The target is a zinc ribbon domain-containing protein from Bacteroidota.

Target sequence: MEVSMEREQVDYILVYFSYLMTSDEALALRHCTSSEKLATMTEGDREKMTPIYLSKGWLTDEKDALDLLKDGIDRFYQNVAERIMAEHADKVFMNKCPKCGRLARTPKARQCGHCGNEWR

Starting nanobody, numbered sequentially rather than by an antibody scheme: QVQLQESGGGLVQAGGSLRLSCAASGNTRFLSVMGWYRQAPGKERELVASILRDGDTNYADSVKGRFTISRDNAKNTVYLQMNSLKPEDTAVYYCAAYRGFDYDRWVDSEDDFNYWGQGTQVTVSS

All structures and changes in binding described here were predicted by computer, not measured at the bench.

## Variant 1: Phe30→Gly

Phe30, in the binder's CDR1, rested against the target's Asp11, Leu14, Val15 and Tyr77. With glycine in its place, predicted affinity was far lower, and the starting nanobody remained the working design. The variant could not be placed reliably on the target. Removing the ring probably emptied a largely hydrophobic patch and may also have loosened the loop.

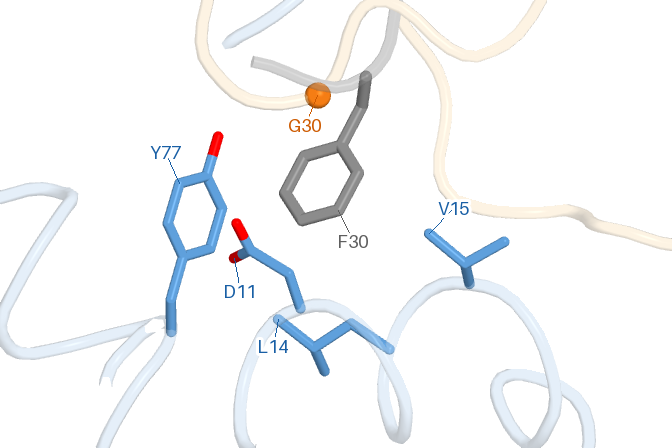
Phe30→Gly, with the old residue in gray, the new one in orange, and target Asp11, Leu14, Val15 and Tyr77 in blue. Dashes in these pictures mark polar contacts in a single prediction; some don't hold up in repeat predictions, and the text doesn't count them.

## Variant 2: Asn114→Gln

Asn114 in CDR3 only grazed the target's Thr33, Ser34 and Lys37. The glutamine variant scored above the starting nanobody and became the working design. Gln114 settled against Thr33 and Lys37, suggesting that its extra methylene let the same amide chemistry reach the helix surface.

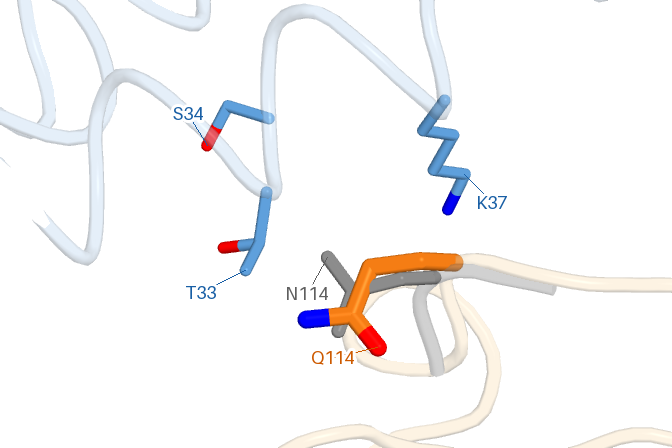
Asn114→Gln beside target Thr33, Ser34 and Lys37.

## Variant 3: Arg53→Tyr/Tyr103→Trp/Asp112→Glu

Arg53 in CDR2 had no lasting contact with the target. In CDR3, Tyr103 lay against target Val15, and Asp112 brushed target Lys37. Together the mutations were predicted to boost binding, and all three were carried forward.

The binder's Tyr53 and Trp103 both pressed on Val15, and Trp103 hydrogen-bonded to the target backbone at Leu14 and Val15. Glu112 formed a salt bridge with target Arg30 and leaned on target Trp58. Elsewhere, Gln114 gained a hydrogen bond to target Thr33, and Phe101 a backbone hydrogen bond to target Ser18. Better burial of Val15 and a longer acid could both have helped, though this variant did not separate them.

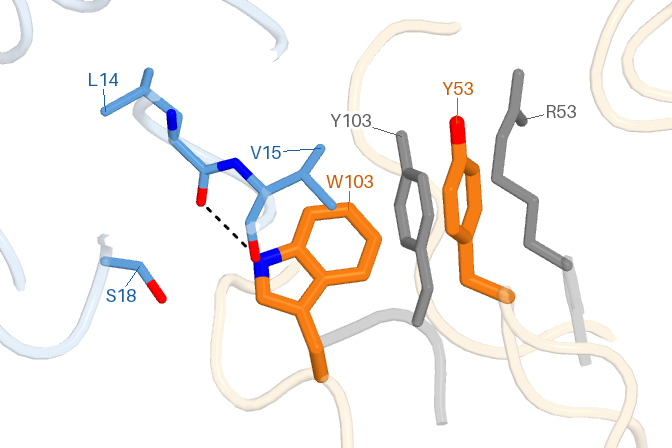
Arg53→Tyr/Tyr103→Trp near target Leu14, Val15 and Ser18.

## Variant 4: Phe30→Leu/Tyr53→Trp/Gly100→His

The binder's Phe30 and Tyr53 both touched target Val15, while Gly100 in CDR3 skimmed target Leu29. This combination scored far below the working design and was dropped.

Leu30 still met target Asp11, Leu14 and Tyr77, but no longer Val15. Trp53 stayed on Val15 and added a backbone hydrogen bond to the target's Arg105, whereas His100 found no stable partner. Its neighbor Phe101 lost packing against target Ser18 and Met21. A less completely filled patch at position 30 or a disturbed CDR3 could have been responsible.

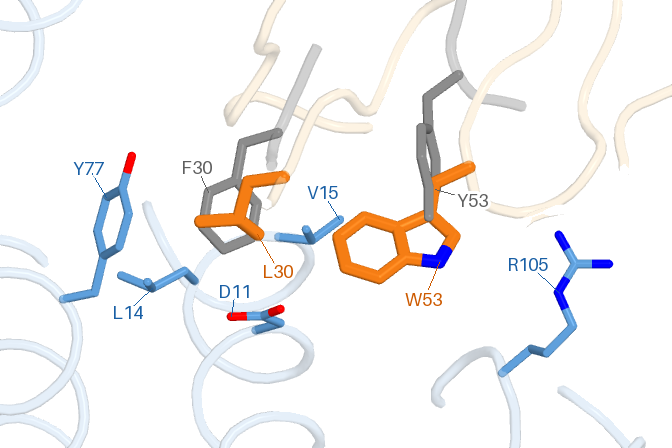
Phe30→Leu/Tyr53→Trp with target Asp11, Leu14, Val15, Tyr77 and Arg105.

## Variant 5: Phe101→Leu

Phe101 in CDR3 sat among the target's Leu14, Ser18, Met21, Leu29 and Tyr77. Predicted affinity was higher with leucine, which joined the working design.

Leu101 kept the contacts with Leu14, Met21 and Leu29 and the backbone hydrogen bond to Ser18, but no longer packed against Ser18 or Tyr77. The contacts alone did not explain the gain. A smaller, branched side chain may simply have fitted this aliphatic pocket with less strain than a rigid ring.

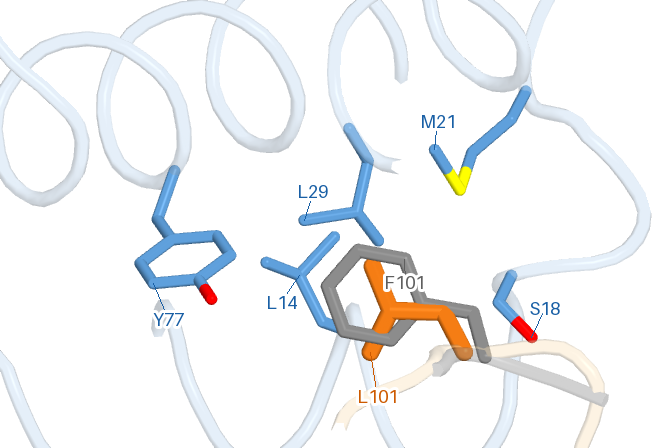
Phe101→Leu among target Leu14, Ser18, Met21, Leu29 and Tyr77.

## Variant 6: Phe30→Gln/Arg99→Val/Phe113→Arg

Phe30 covered the patch around target Leu14 and Val15. In CDR3, Arg99 lay on target Thr33 and formed a salt bridge with Glu36, and Phe113 made a backbone hydrogen bond to target Lys37. The mutations were predicted to diminish binding severely, and none was kept.

No dependable model of the complex emerged. Putting a polar amide on a hydrophobic patch, removing a salt bridge and bringing a positive charge near Lys37 were all plausible costs.

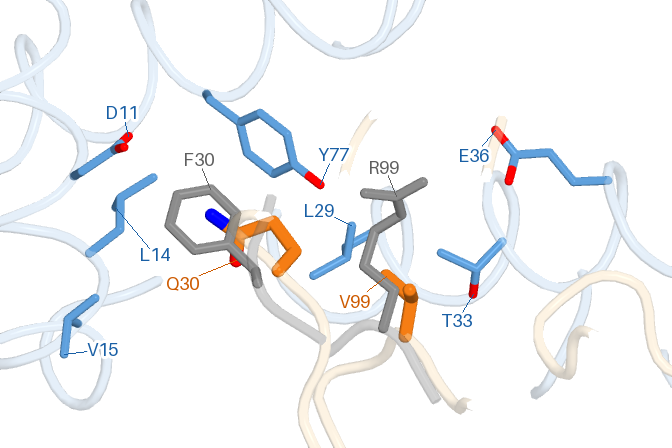
Phe30→Gln/Arg99→Val laid onto the earlier design's pose, with target Asp11, Leu14, Val15, Leu29, Thr33, Glu36 and Tyr77.

## Variant 7: Phe30→Tyr/Glu112→Asp/Gln114→Asp

Phe30 occupied its patch beside target Asp11, Glu112 engaged target Arg30 and Trp58, and Gln114 hydrogen-bonded to target Thr33. Predicted affinity came out much lower, so the working design stood.

Tyr30 preserved the ring's packing and added a hydrogen bond to Asp11, and Asp114 traded Thr33 for a salt bridge with target Lys37. Asp112, however, lost Arg30 and hardly reached Trp58. That loss may have outweighed the new polar bonds, although any of the three mutations could have contributed.

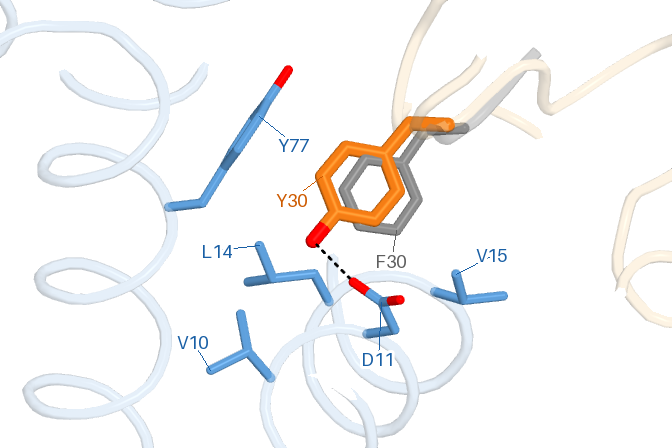
Phe30→Tyr beside target Val10, Asp11, Leu14, Val15 and Tyr77.

## Variant 8: Trp106→Leu

Trp106 belonged to CDR3 but made no persistent contact with the target. The variant scored about level with the working design, and tryptophan was retained. Leu106 did not engage the target either, so the position probably contributed little to the interface despite lying in a binding loop.

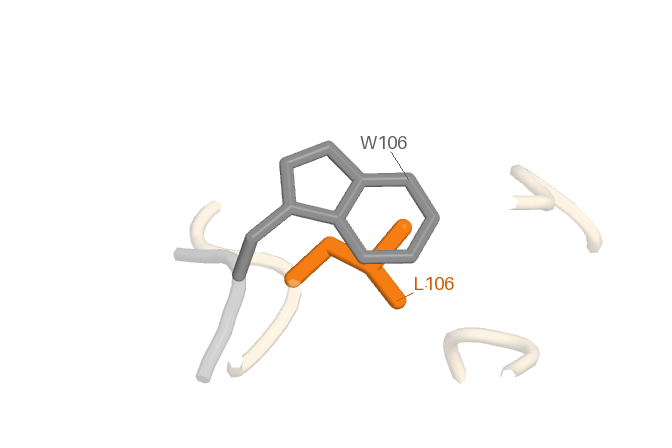
Trp106→Leu, with no target residue close enough to be drawn.

## Variant 9: Trp103→Arg

Trp103 covered target Val15 and hydrogen-bonded to the backbone of Leu14 and Val15. Arginine was predicted to diminish binding and was not adopted.

Arg103 still touched Val15, but those hydrogen bonds disappeared, as did the backbone bond from Leu101 to target Ser18. A flexible, charged chain was probably a poorer cover for this nonpolar spot than an aromatic ring.

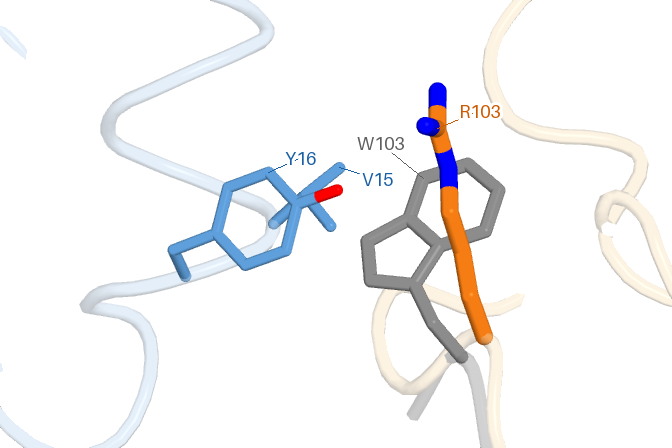
Trp103→Arg near target Val15 and Tyr16, with the old binder laid onto the new pose.

## Variant 10: Glu112→Asp

Glu112 paired with target Arg30 while resting on target Trp58. Shortened by one methylene, it gave a variant that scored far below the working design, and glutamate stayed.

Asp112 held no steady contact. Other parts of CDR3 shifted too, with Leu101 losing target Met21 and Trp103 losing its hydrogen bond to target Leu14. Because this lone mutation preserved the charge, side-chain length appeared to matter, perhaps by letting the acid reach Arg30 without tugging on the loop.

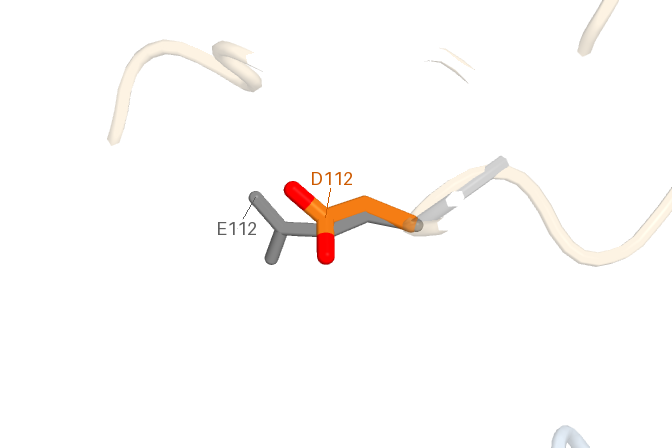
Glu112→Asp, with the old binder laid onto the new pose and no target residue near enough to be drawn.

## Variant 11: Asn27→Asp/Asp56→Leu/Ser109→Asp

Asn27 in CDR1 hydrogen-bonded to target Asp74, while Asp56 in CDR2 and Ser109 in CDR3 had no regular partners on the target. Predicted affinity was higher, and the three mutations entered the working design.

Asp109 formed a salt bridge with target Lys56 and lay against Trp58, and the binder's Asp102 gained a salt bridge with target Arg30. Leu56 made no lasting contact, and Asp27 swapped a hydrogen bond for a like charge near Asp74. The new charge pairs offered the likeliest explanation, and the other two mutations may merely have come along with Asp109.

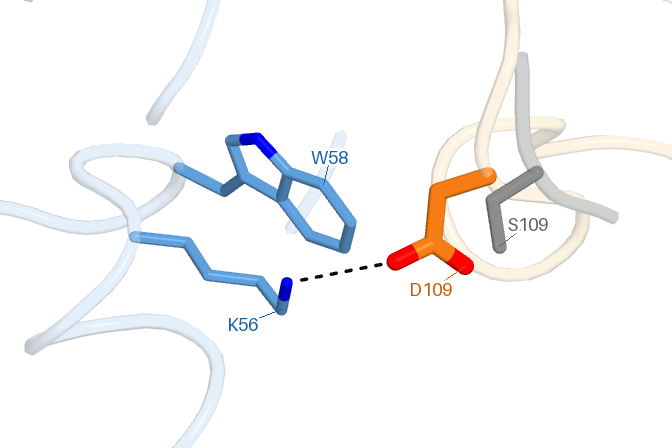
Ser109→Asp beside target Lys56 and Trp58.

## Variant 12: Arg29→Tyr

Arg29 in CDR1 formed salt bridges with target Asp11 and Asp74 and lay against target Arg7 despite their shared charge. Tyrosine was predicted to diminish binding greatly, so arginine was kept.

The binder shifted on the target. Tyr29 ended up against target Arg30 and Trp58, hydrogen-bonding to Ser34 and the nearby backbone, while Phe30 lost target Asp11, Val15 and Tyr77. The arginine's salt bridges had probably helped hold CDR1 in position.

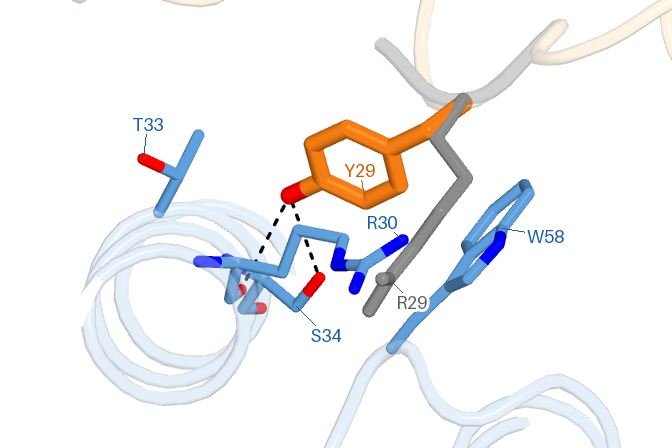
Arg29→Tyr with target Arg30, Thr33, Ser34 and Trp58, the old binder laid onto the new pose.

## Variant 13: Trp103→Phe

By this point, Trp103 hydrogen-bonded to target Ser18 as well as to the backbone of Leu14 and Val15. Predicted affinity was essentially unchanged with phenylalanine, and the working design kept tryptophan.

Phe103 rested on Val15 without any of those bonds. Taken with the arginine variant, this suggested that an aromatic surface mattered more here than hydrogen bonding.

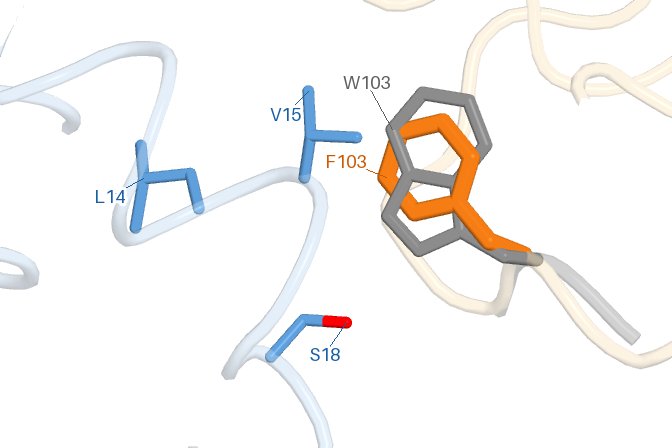
Trp103→Phe near target Leu14, Val15 and Ser18.

## Variant 14: Arg29→Gly/Tyr98→Val/Glu112→Tyr

Arg29 bridged target Asp11 and Asp74, Tyr98 in CDR3 made glancing contact with target Arg30, and Glu112 paired with that same arginine. The variant scored far below the working design and was discarded.

Its position on the target was too uncertain for contacts to be read. Removing salt bridges from both CDR1 and CDR3 was a likely cause, in line with the single mutations at 29 and 112. The effect of Val98 remained unknown.

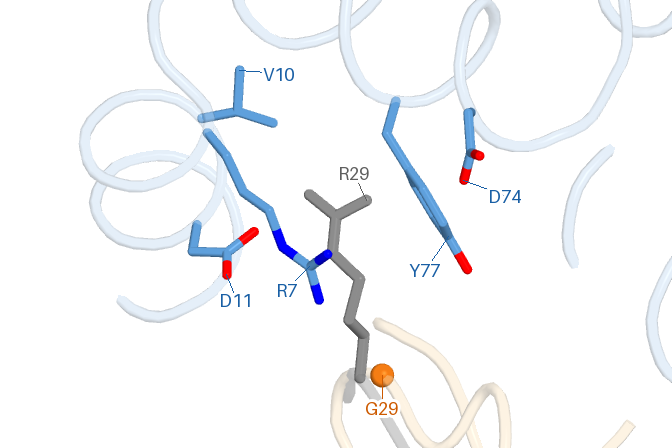
Arg29→Gly laid onto the earlier design's pose, with target Arg7, Val10, Asp11, Asp74 and Tyr77.

## Variant 15: Trp103→Tyr/Glu112→Asp/Phe113→Asn

Trp103 sat on target Val15, Glu112 met target Arg30 and Trp58, and Phe113 made a backbone hydrogen bond to target Lys37. Predicted affinity was far lower, and the mutations were set aside.

Tyr103 kept Val15 but lost tryptophan's hydrogen bonds, Asn113 kept the backbone bond, and this time Asp112 retained both Arg30 and Trp58. These contacts did not account for so large a drop. Asp112 was a suspect because it had been costly alone, but effects from Tyr103 or Asn113 could not be excluded.

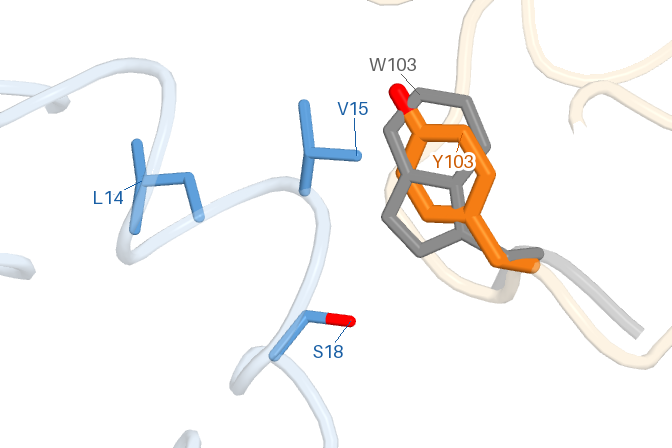
Trp103→Tyr near target Leu14, Val15 and Ser18.

## The final design

The best design was variant 11, which carried Asn27→Asp/Arg53→Tyr/Asp56→Leu/Phe101→Leu/Tyr103→Trp/Ser109→Asp/Asp112→Glu/Asn114→Gln. Its predicted affinity was far higher than that of the starting nanobody, and its interface was modelled with confidence.

Final sequence: QVQLQESGGGLVQAGGSLRLSCAASGDTRFLSVMGWYRQAPGKERELVASILYDGLTNYADSVKGRFTISRDNAKNTVYLQMNSLKPEDTAVYYCAAYRGLDWDRWVDDEDEFQYWGQGTQVTVSS

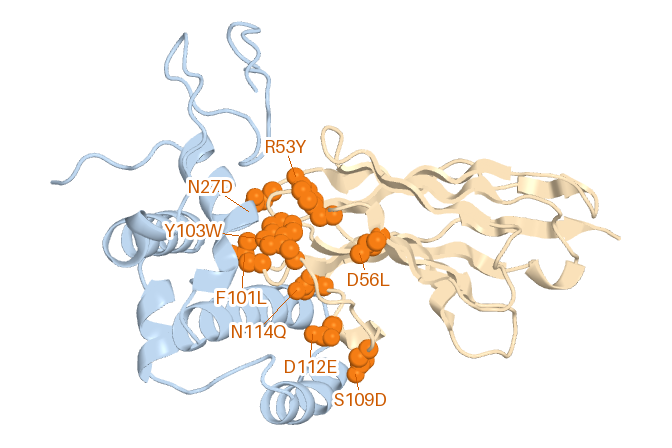
The final complex, with the target in pale blue, the binder in pale orange and the side chains that differ from the start as orange spheres.

On the target's hydrophobic surface around Leu14 and Val15, the predictions favored a binder with phenylalanine at 30, leucine rather than phenylalanine at 101, and tryptophan or phenylalanine at 103. Around that core they favored complementary charges, with Arg29 facing target Asp11 and Asp74 and Glu112 facing target Arg30, along with Gln114 against target Thr33. The binder's Tyr53 on target Val15 and Asp109 beside target Lys56 fitted the same pattern, though each was introduced only in combination.

The predictions argued against stripping the side chain from position 30, replacing Arg29 with tyrosine, putting arginine at 103 or shortening Glu112 to aspartate. Every variant that replaced Arg29, Phe30 or Glu112 scored far below the working design, making these the residues to preserve first.